# Substitutions in a minibinder for a conserved Parvibaculaceae protein

The target is a conserved protein from Parvibaculaceae, and the sequence shown may be one domain of it.

Target sequence: MKPDVPLVLQHSFGKLLLEVAPNLTAEYAVGNTSVIGLMMFMSAAEFERGAQLRAEENAEMRAIFEETGGLGLPGDLQKRFGAAAGAREASLLISDLDAENDRLKTLLIELQAALEELDSPPARKLGARIWGFLRQAADKRKLPYPSIG

Starting binder sequence: MSREELANRAKDLIDQMKRLARRSDGFGDEETEEFLKNALKIVDAVLSGKSKSKKGRRKPRRSFLKYFFKGGNRVSNFFAQELLEALIDLLEDS

Computed backbone of the complex, before any changes:
Amino acid sequence: MKPDVPLVLQHSFGKLLLEVAPNLTAEYAVGNTSVIGLMMFMSAAEFERGAQLRAEENAEMRAIFEETGGLGLPGDLQKRFGAAAGAREASLLISDLDAENDRLKTLLIELQAALEELDSPPARKLGARIWGFLRQAADKRKLPYPSIG
Amino acid sequence: MSREELANRAKDLIDQMKRLARRSDGFGDEETEEFLKNALKIVDAVLSGKSKSKKGRRKPRRSFLKYFFKGGNRVSNFFAQELLEALIDLLEDS
């Protein structure tokens, strides 16, 4: 990578926190500078991890769709879930990963609704996996609070 | 934690994000305000009493998935993910 984007963003965050913010006198300017610095820290993490996080979400959703067979779902719906399990994003560009992510999430909403209507023990188990996916997706996107140490 | 305690935690997080947005002119854009407004609607729907049955829990859970996925794409670079986990905790009871 040229330049090293996460490193540049992390150094810029450090300069805002340690050199710029302490020399500001207006409280709103300190607040704005601090939010800008935090956004740089978050952007560094997004640059490092963003493609992998999207790919992992897409893979987990496809794995969930692979488990829809044999549940007794309506045939047209089952075909759409099976097709989703076999599809792939067009490239590793963030825009292509996001397009696939959005498509899979739209289908996941339909799957959750269908599983709630079916309400069999296997449907409840797969439904629980959907909610585990949501929790892990939120948890993986959390960043540790920035620190100087 | 009771359902009311989880809802109060979510409301507290919503209030903290609103305060942070007002202290920073660049943070309080329309997308963030709409996301927080919809999060509060989900909390209110859970507390309405219709969530006591399985059928009553379906609408707020389905609404949450729509907002989780819409907001997740737009706020992935913000520190809103703790609010999303708090809403998941509120809604996970199945």
């Amino acid at each position: 990578m040229k330049p090293d984007v996460p490193l540049v963003l992390q150094h810029s965050f450090g300069k805002l926190l340690l050199e710029v913010a302490p020399n500001l006198t207006a409280e709103y300017a300190v607040g704005n500078t601090s939010v800008i610095g935090l956004m740089m820290f978050m952007s560094a993490a997004e640059f490092e991890r963003g493609a992998q996080l999207r790919a992992e979400e897409n893979a987990e959703m496809r794995a969930i769709f692979e488990e829809t067979g044999g549940l007794g779902l309506p045939g047209d719906l089952q075909k759409r879930f099976g097709a989703a399990a076999g599809a792939r994003e067009a490239s590793l560009l963030i825009s292509d990963l996001d397009a696939e992510n959005d498509r899979l999430k739209t289908l996941l909403i339909e799957l959750q609704a269908a599983l709630e209507e079916l309400d069999s023990p296997p449907a409840r188990k797969l439904g629980a996996r959907i909610w585990g996916f949501l929790r892990q997706a939120a948890d993986k996107r959390k960043l540790p609070y920035p620190s100087i140490g | 934690m009771s359902r009311e305690e989880l809802a109060n935690r979510a409301k507290d997080l919503i209030d903290q994000m609103k305060r942070l947005a007002r202290r920073s002119d660049g943070f309080g854009d329309e997308e963030t305000e709409e996301f927080l407004k919809n999060a509060l609607k989900i909390v209110d729907a859970v507390l309405s009493g219709k969530s006591k049955s399985k059928k009553g829990r379906r609408k707020p859970r389905r609404s949450f998935l729509k907002y989780f996925f819409k907001g997740g794409n737009r706020v992935s670079n913000f520190f809103a993910q703790e609010l999303l986990e708090a809403l998941i905790d509120l809604l996970e009871d199945s």

Structures and outcomes alike are computed here, not measured, so real binding may turn out differently.

1. The first design carries R57K. R57 sits on the binder's helix 3 and makes no steady contact with the target. So here's the deal with the R57K variant: it is predicted to bind the target worse. The starting binder stays the current lead. The model does not settle on a trustworthy placement for the variant, so there are no new contacts to read. Both side chains are positively charged, and the contacts do not explain the drop.

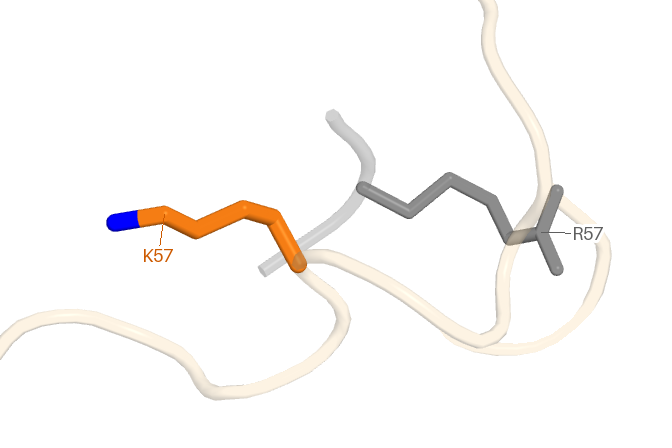
Close-up of R57K, with the variant laid onto the earlier design's pose: old side chain gray, new one orange, and no target residue near enough to draw. The close-ups each come from a single predicted structure, whose polar contacts are dashed; a bond that most other predictions lack is treated as absent in the text.

2. The next design carries F68V, also on helix 3. F68 lays its aromatic ring against the target's L134 and A138. F68V — predicted call: far better. It is carried forward, and the binder with V68 becomes the current lead. V68 itself makes no steady contact. Instead, the binder's F78 now packs against the target's Y145 and P146, while F79 loses L38 and E85 loses A138 and a hydrogen bond to the backbone of D139. Perhaps the smaller valine lets the binder settle differently, with F78 better buried.

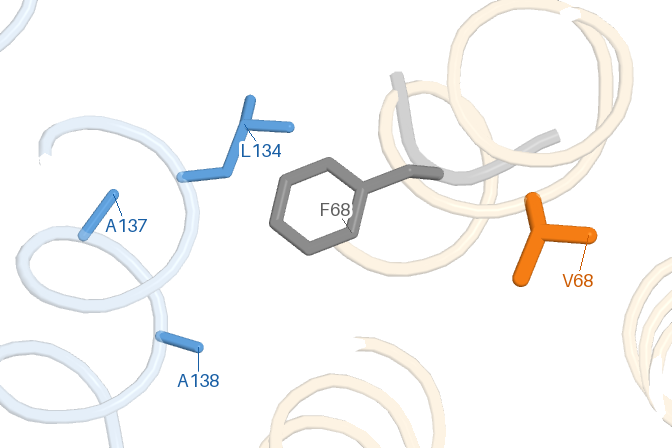
Close-up of F68V near the target's L134, A137 and A138.

3. This design carries E85Y, on helix 4. In the current lead, E85 forms a salt bridge with the target's K142 but also sits near D139, which is negative too. Relative to the current lead, E85Y makes the binder a far poorer predicted binder of the target. The lead is unchanged. Y85 does find partners: it packs against A138 and D139 and hydrogen-bonds to D139, both side chain and backbone. Yet the binder's L20 loses L38, F78 loses M42 and E82 loses K142. Those losses may outweigh what the tyrosine gains.

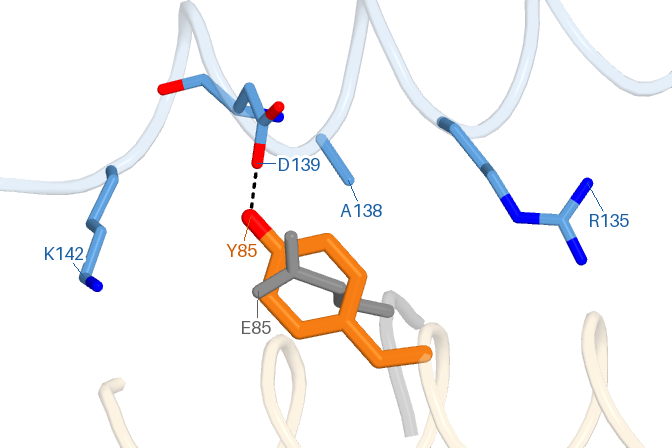
Close-up of E85Y near the target's R135, A138, D139 and K142.

4. Two substitutions on helix 3 come together here: R58K and L65R. R58 packs on the target's E116, hydrogen-bonds to its backbone and forms a salt bridge with E117. L65 packs among I109, Q112, W131 and L134. Computationally, the binder carrying R58K and L65R is expected to bind far less favorably than the current lead, which stays in place. Neither new side chain has a placement to trust. A likely factor is L65R, which puts a charge where a greasy side chain sat among mostly nonpolar neighbors, but the pair cannot be separated here.

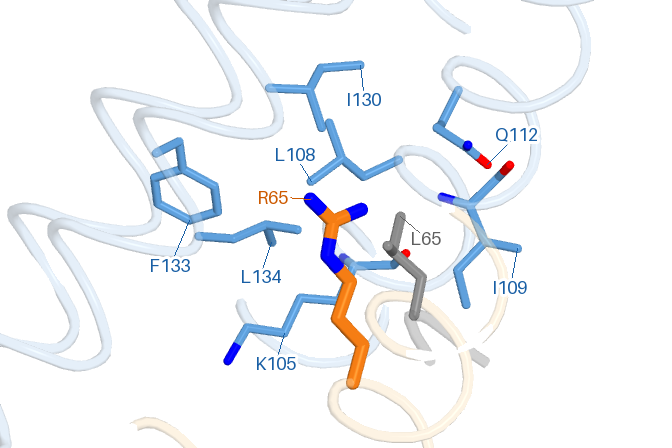
Close-up of L65R, with the variant laid onto the earlier design's pose, near target residues including I109, Q112 and L134.

5. This design carries R74S, near the end of helix 3. R74 has no steady contact in the current lead, although the target's acidic D102 is nearby. In the model, R74S appears to compromise binding badly. The lead is unchanged. S74 has no reliable placement either. Serine removes a positive charge from the neighborhood of a negative one, so a weaker general attraction is possible, but no lost contact demonstrates it.

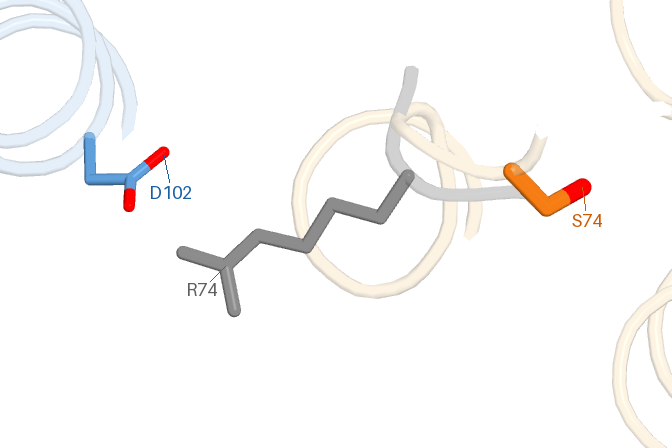
Close-up of R74S near the target's D102.

6. Two substitutions arrive together: G26L, in a loop, and E85L, on helix 4. G26 has no steady contact, while E85 has its salt bridge with K142 and its unfavorable closeness to D139. Predicted affinity class for G26L with E85L: improved. Both are carried forward, so the current lead now has L26, V68 and L85. L26 packs on the target's M39, and L85 packs on R135, A138, D139 and K142. Next to L26, the binder's F27 now reaches V35, L38 and M42, while L65 gives up W131. Added nonpolar contact probably helps, though the two contributions cannot be divided. Losing the charge at 85 is not enough by itself, since E85Y lost it too.

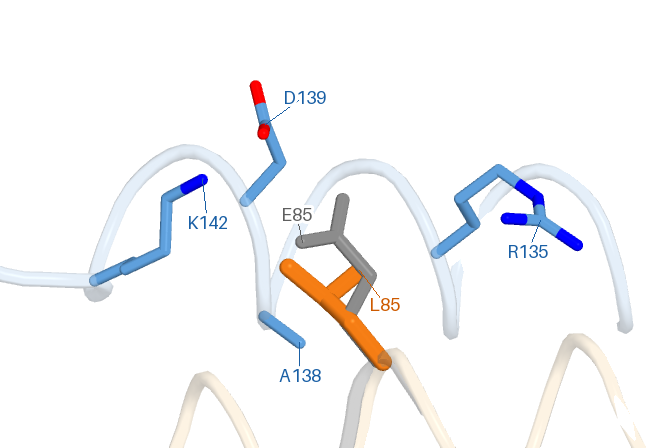
Close-up of E85L near the target's R135, A138, D139 and K142.

7. This design pairs F69L, on helix 3, with I88V, on helix 4. F69 packs on the target's K105, L134 and A137; I88 packs on W131, L134 and R135. So here's the deal with the F69L and I88V variant: it is predicted to bind the target worse. The lead is unchanged. L69 keeps only L134, and V88 loses W131. Elsewhere, the binder's R61 loses its salt bridge with E116. Both new side chains are smaller and fill less space, a plausible reason, but the pair leaves their shares unknown.

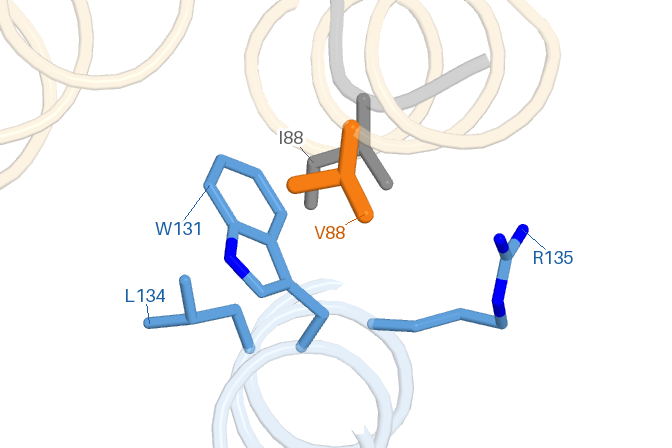
Close-up of I88V near the target's W131, L134 and R135.

8. Here D29P, in a loop, joins K37E, on helix 2. Neither D29 nor K37 steadily touches the target. D29P with K37E — predicted call: worse. The lead is unchanged. P29 and E37 make no steady contact either, but the binder's L20 loses L38, and F27 loses L38 and M42. E82 gains a salt bridge with K142. Proline's rigidity might disturb the nearby F27, yet the charge reversal at 37 could also matter.

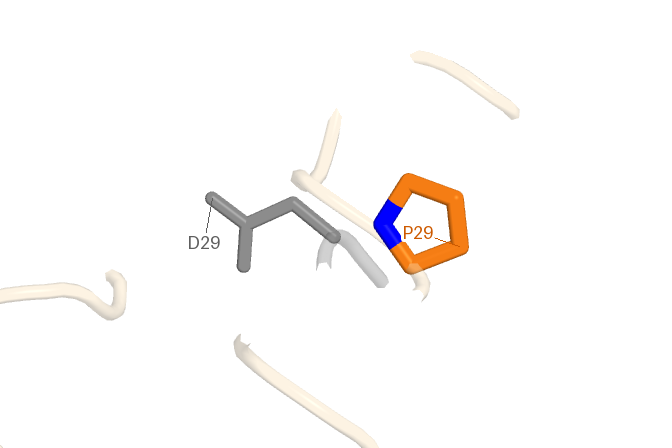
Close-up of D29P, with no target residue near enough to draw.

9. This design carries R58K alone. R58 still packs on the target's E116, hydrogen-bonds to its backbone and pairs with E117. Relative to the current lead, R58K makes the binder a poorer predicted binder of the target. The lead is unchanged. K58 keeps both E116 contacts but loses the salt bridge with E117. Nearby, R61 loses its salt bridge with E116, and R62 its hydrogen bond to the backbone of A113. Lysine carries the same charge, but arginine's larger charged group may hold this acidic patch better.

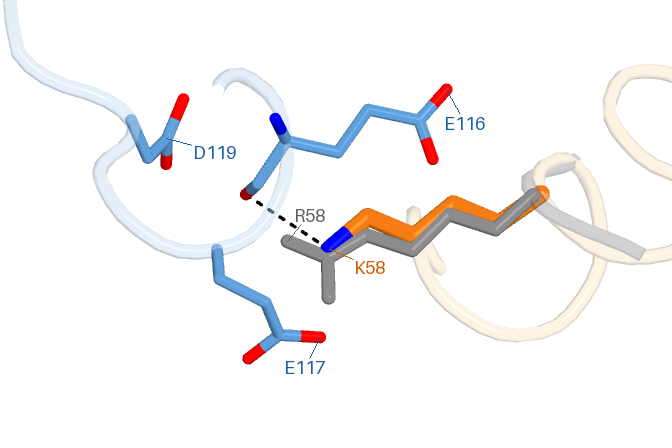
Close-up of R58K near the target's E116, E117 and D119.

10. This design carries N77P, in the loop before helix 4. N77 only grazes the target's M42. Computationally, the binder carrying N77P is expected to bind far less favorably than the current lead, which stays in place. P77 merely brushes L143. The binder's L20 and F27 both lose L38, although L65 gains W131 and F69 gains L108 and I109. Proline restricts the backbone, so a reshaped loop is a reasonable suspect.

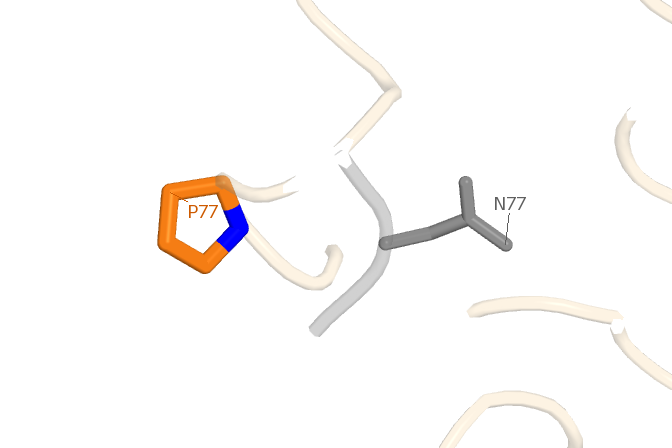
Close-up of N77P, with the old binder laid onto the new pose and no target residue near enough to draw.

11. This design carries D89S, on helix 4. D89 forms a salt bridge with the target's R135. In the model, D89S appears to compromise binding badly. The lead is unchanged. S89 has only a marginal touch on R135. The binder's K54 also loses its salt bridge with D119, and R58 its hydrogen bond to the backbone of E116. Replacing a negative charge with a small neutral side chain likely costs the attraction to R135.

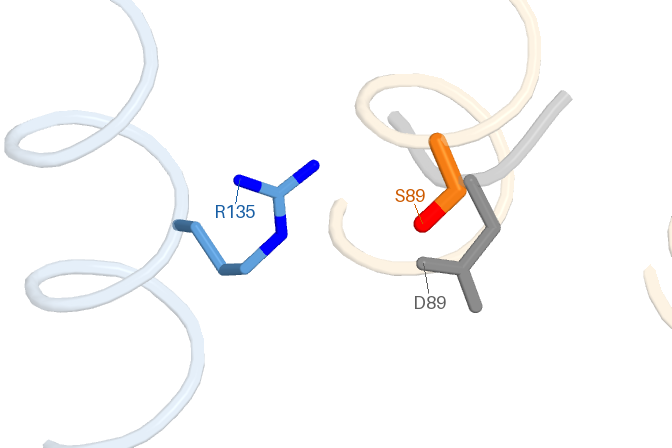
Close-up of D89S near the target's R135.

12. This design carries Q16A, on helix 1. Q16 makes no steady contact with the target. Predicted affinity class for Q16A: compromised. The lead is unchanged. A16 touches nothing steadily either. Elsewhere, K54 loses its salt bridge with D119 and K66 loses I109, while L65 gains W131 and F78 gains F41. With gains and losses both remote from position 16, the contacts give no clear reason.

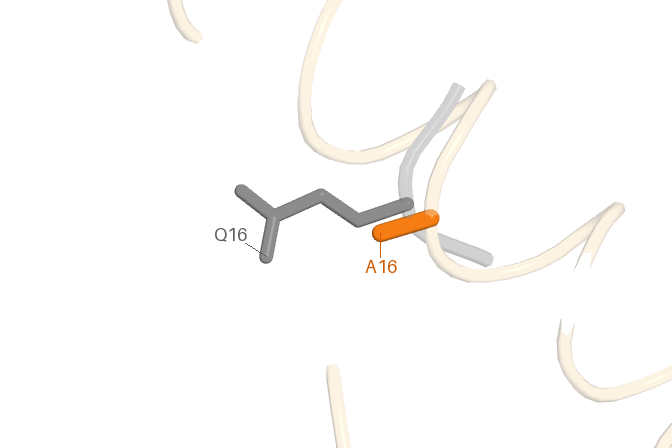
Close-up of Q16A, with no target residue near enough to draw.

13. This design combines R23K, on helix 1, with D89S. R23 packs on the target's G31 and V35; D89 holds its salt bridge with R135. So here's the deal with the R23K and D89S variant: it is predicted to bind the target far worse. The lead is unchanged. K23 keeps V35 but loses G31. S89 hydrogen-bonds to R135, and R58 loses its contacts with E116. A neutral hydrogen bond probably does not replace the charge pair. D89S alone was also far worse, so what R23K adds is unclear.

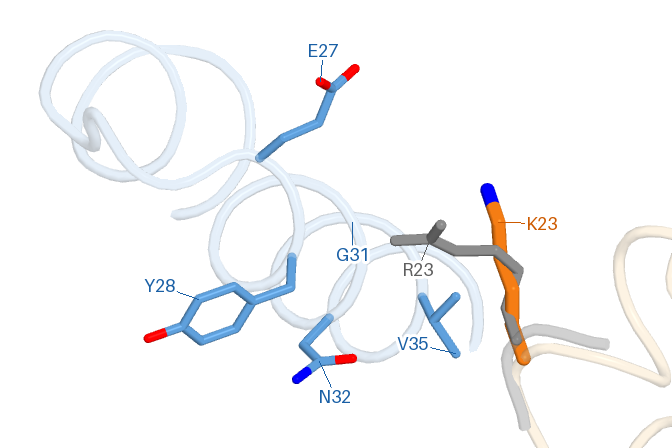
Close-up of R23K near target residues including G31, N32 and V35.

14. R23K returns, now with N77P. R23 packs on G31 and V35, and N77 just grazes M42. R23K with N77P — predicted call: far worse. The lead is unchanged. K23 retains only a faint touch on N32, while P77 packs on M42. L20 loses L38 and K54 loses its salt bridge with D119. N77P alone was also far worse, so the loop proline may account for much of this; R23K's share remains open.

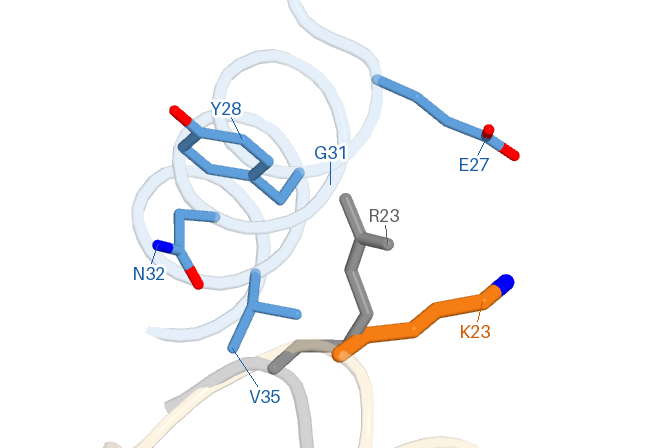
Close-up of R23K, here in the design that also carries N77P, near target residues including G31, N32 and V35.

15. This design carries R61L, on helix 3. R61 forms a salt bridge with the target's E116 and packs on W131. Relative to the current lead, R61L makes the binder a far poorer predicted binder of the target. The lead is unchanged. L61 still packs on W131 but cannot pair with E116. The whole pose shifts: L26 trades M39 for N32, and L20 and F27 lose L38. The missing positive charge is the likeliest reason.

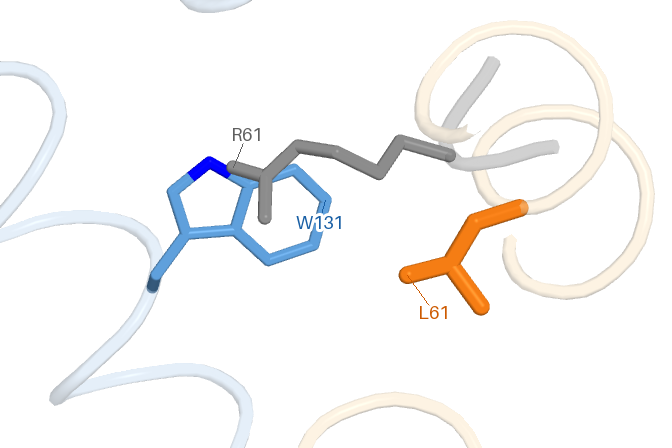
Close-up of R61L, with the old binder laid onto the new pose, near the target's W131.

The overall best is therefore the starting binder with F68V, G26L and E85L, predicted to bind far better than the start.

Final binder sequence: MSREELANRAKDLIDQMKRLARRSDLFGDEETEEFLKNALKIVDAVLSGKSKSKKGRRKPRRSFLKYVFKGGNRVSNFFAQELLLALIDLLEDS

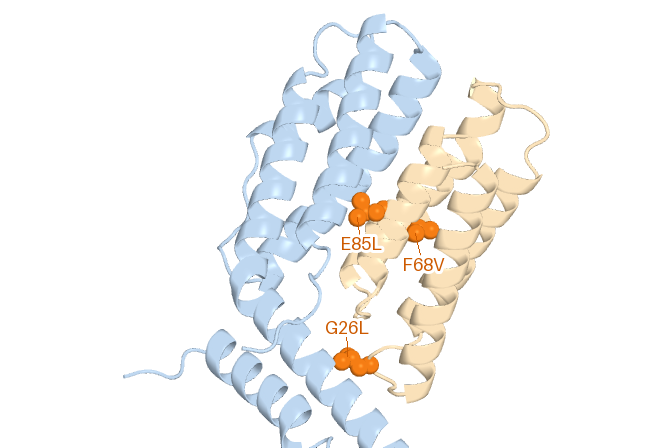
The whole final complex, target pale blue and binder pale orange, with the side chains that differ from the start as orange spheres.

What does this target want from a binder? The predictions favor charges matched to its own. Arginines at 58 and 61 face the acidic E116 and E117, and lysine at 58 or leucine at 61 does worse. An aspartate at 89 suits R135; serine does not replace it. Between these charges, the predictions favor nonpolar side chains: F27 and F78 around L38 and M42, and L65, F69 and I88 around L134. Trimming 69 and 88 together, or charging 65 alongside R58K, goes badly, though neither pair shows which change matters more.

Bulk is not always welcome. Valine beats phenylalanine at 68, and at 85 leucine succeeds, together with L26, where tyrosine fails. The predictions also favor keeping N77 rather than a proline in that loop, and keeping R57, R74 and Q16, even though their contacts do not explain why. R23K was never tried alone, so its effect stays open.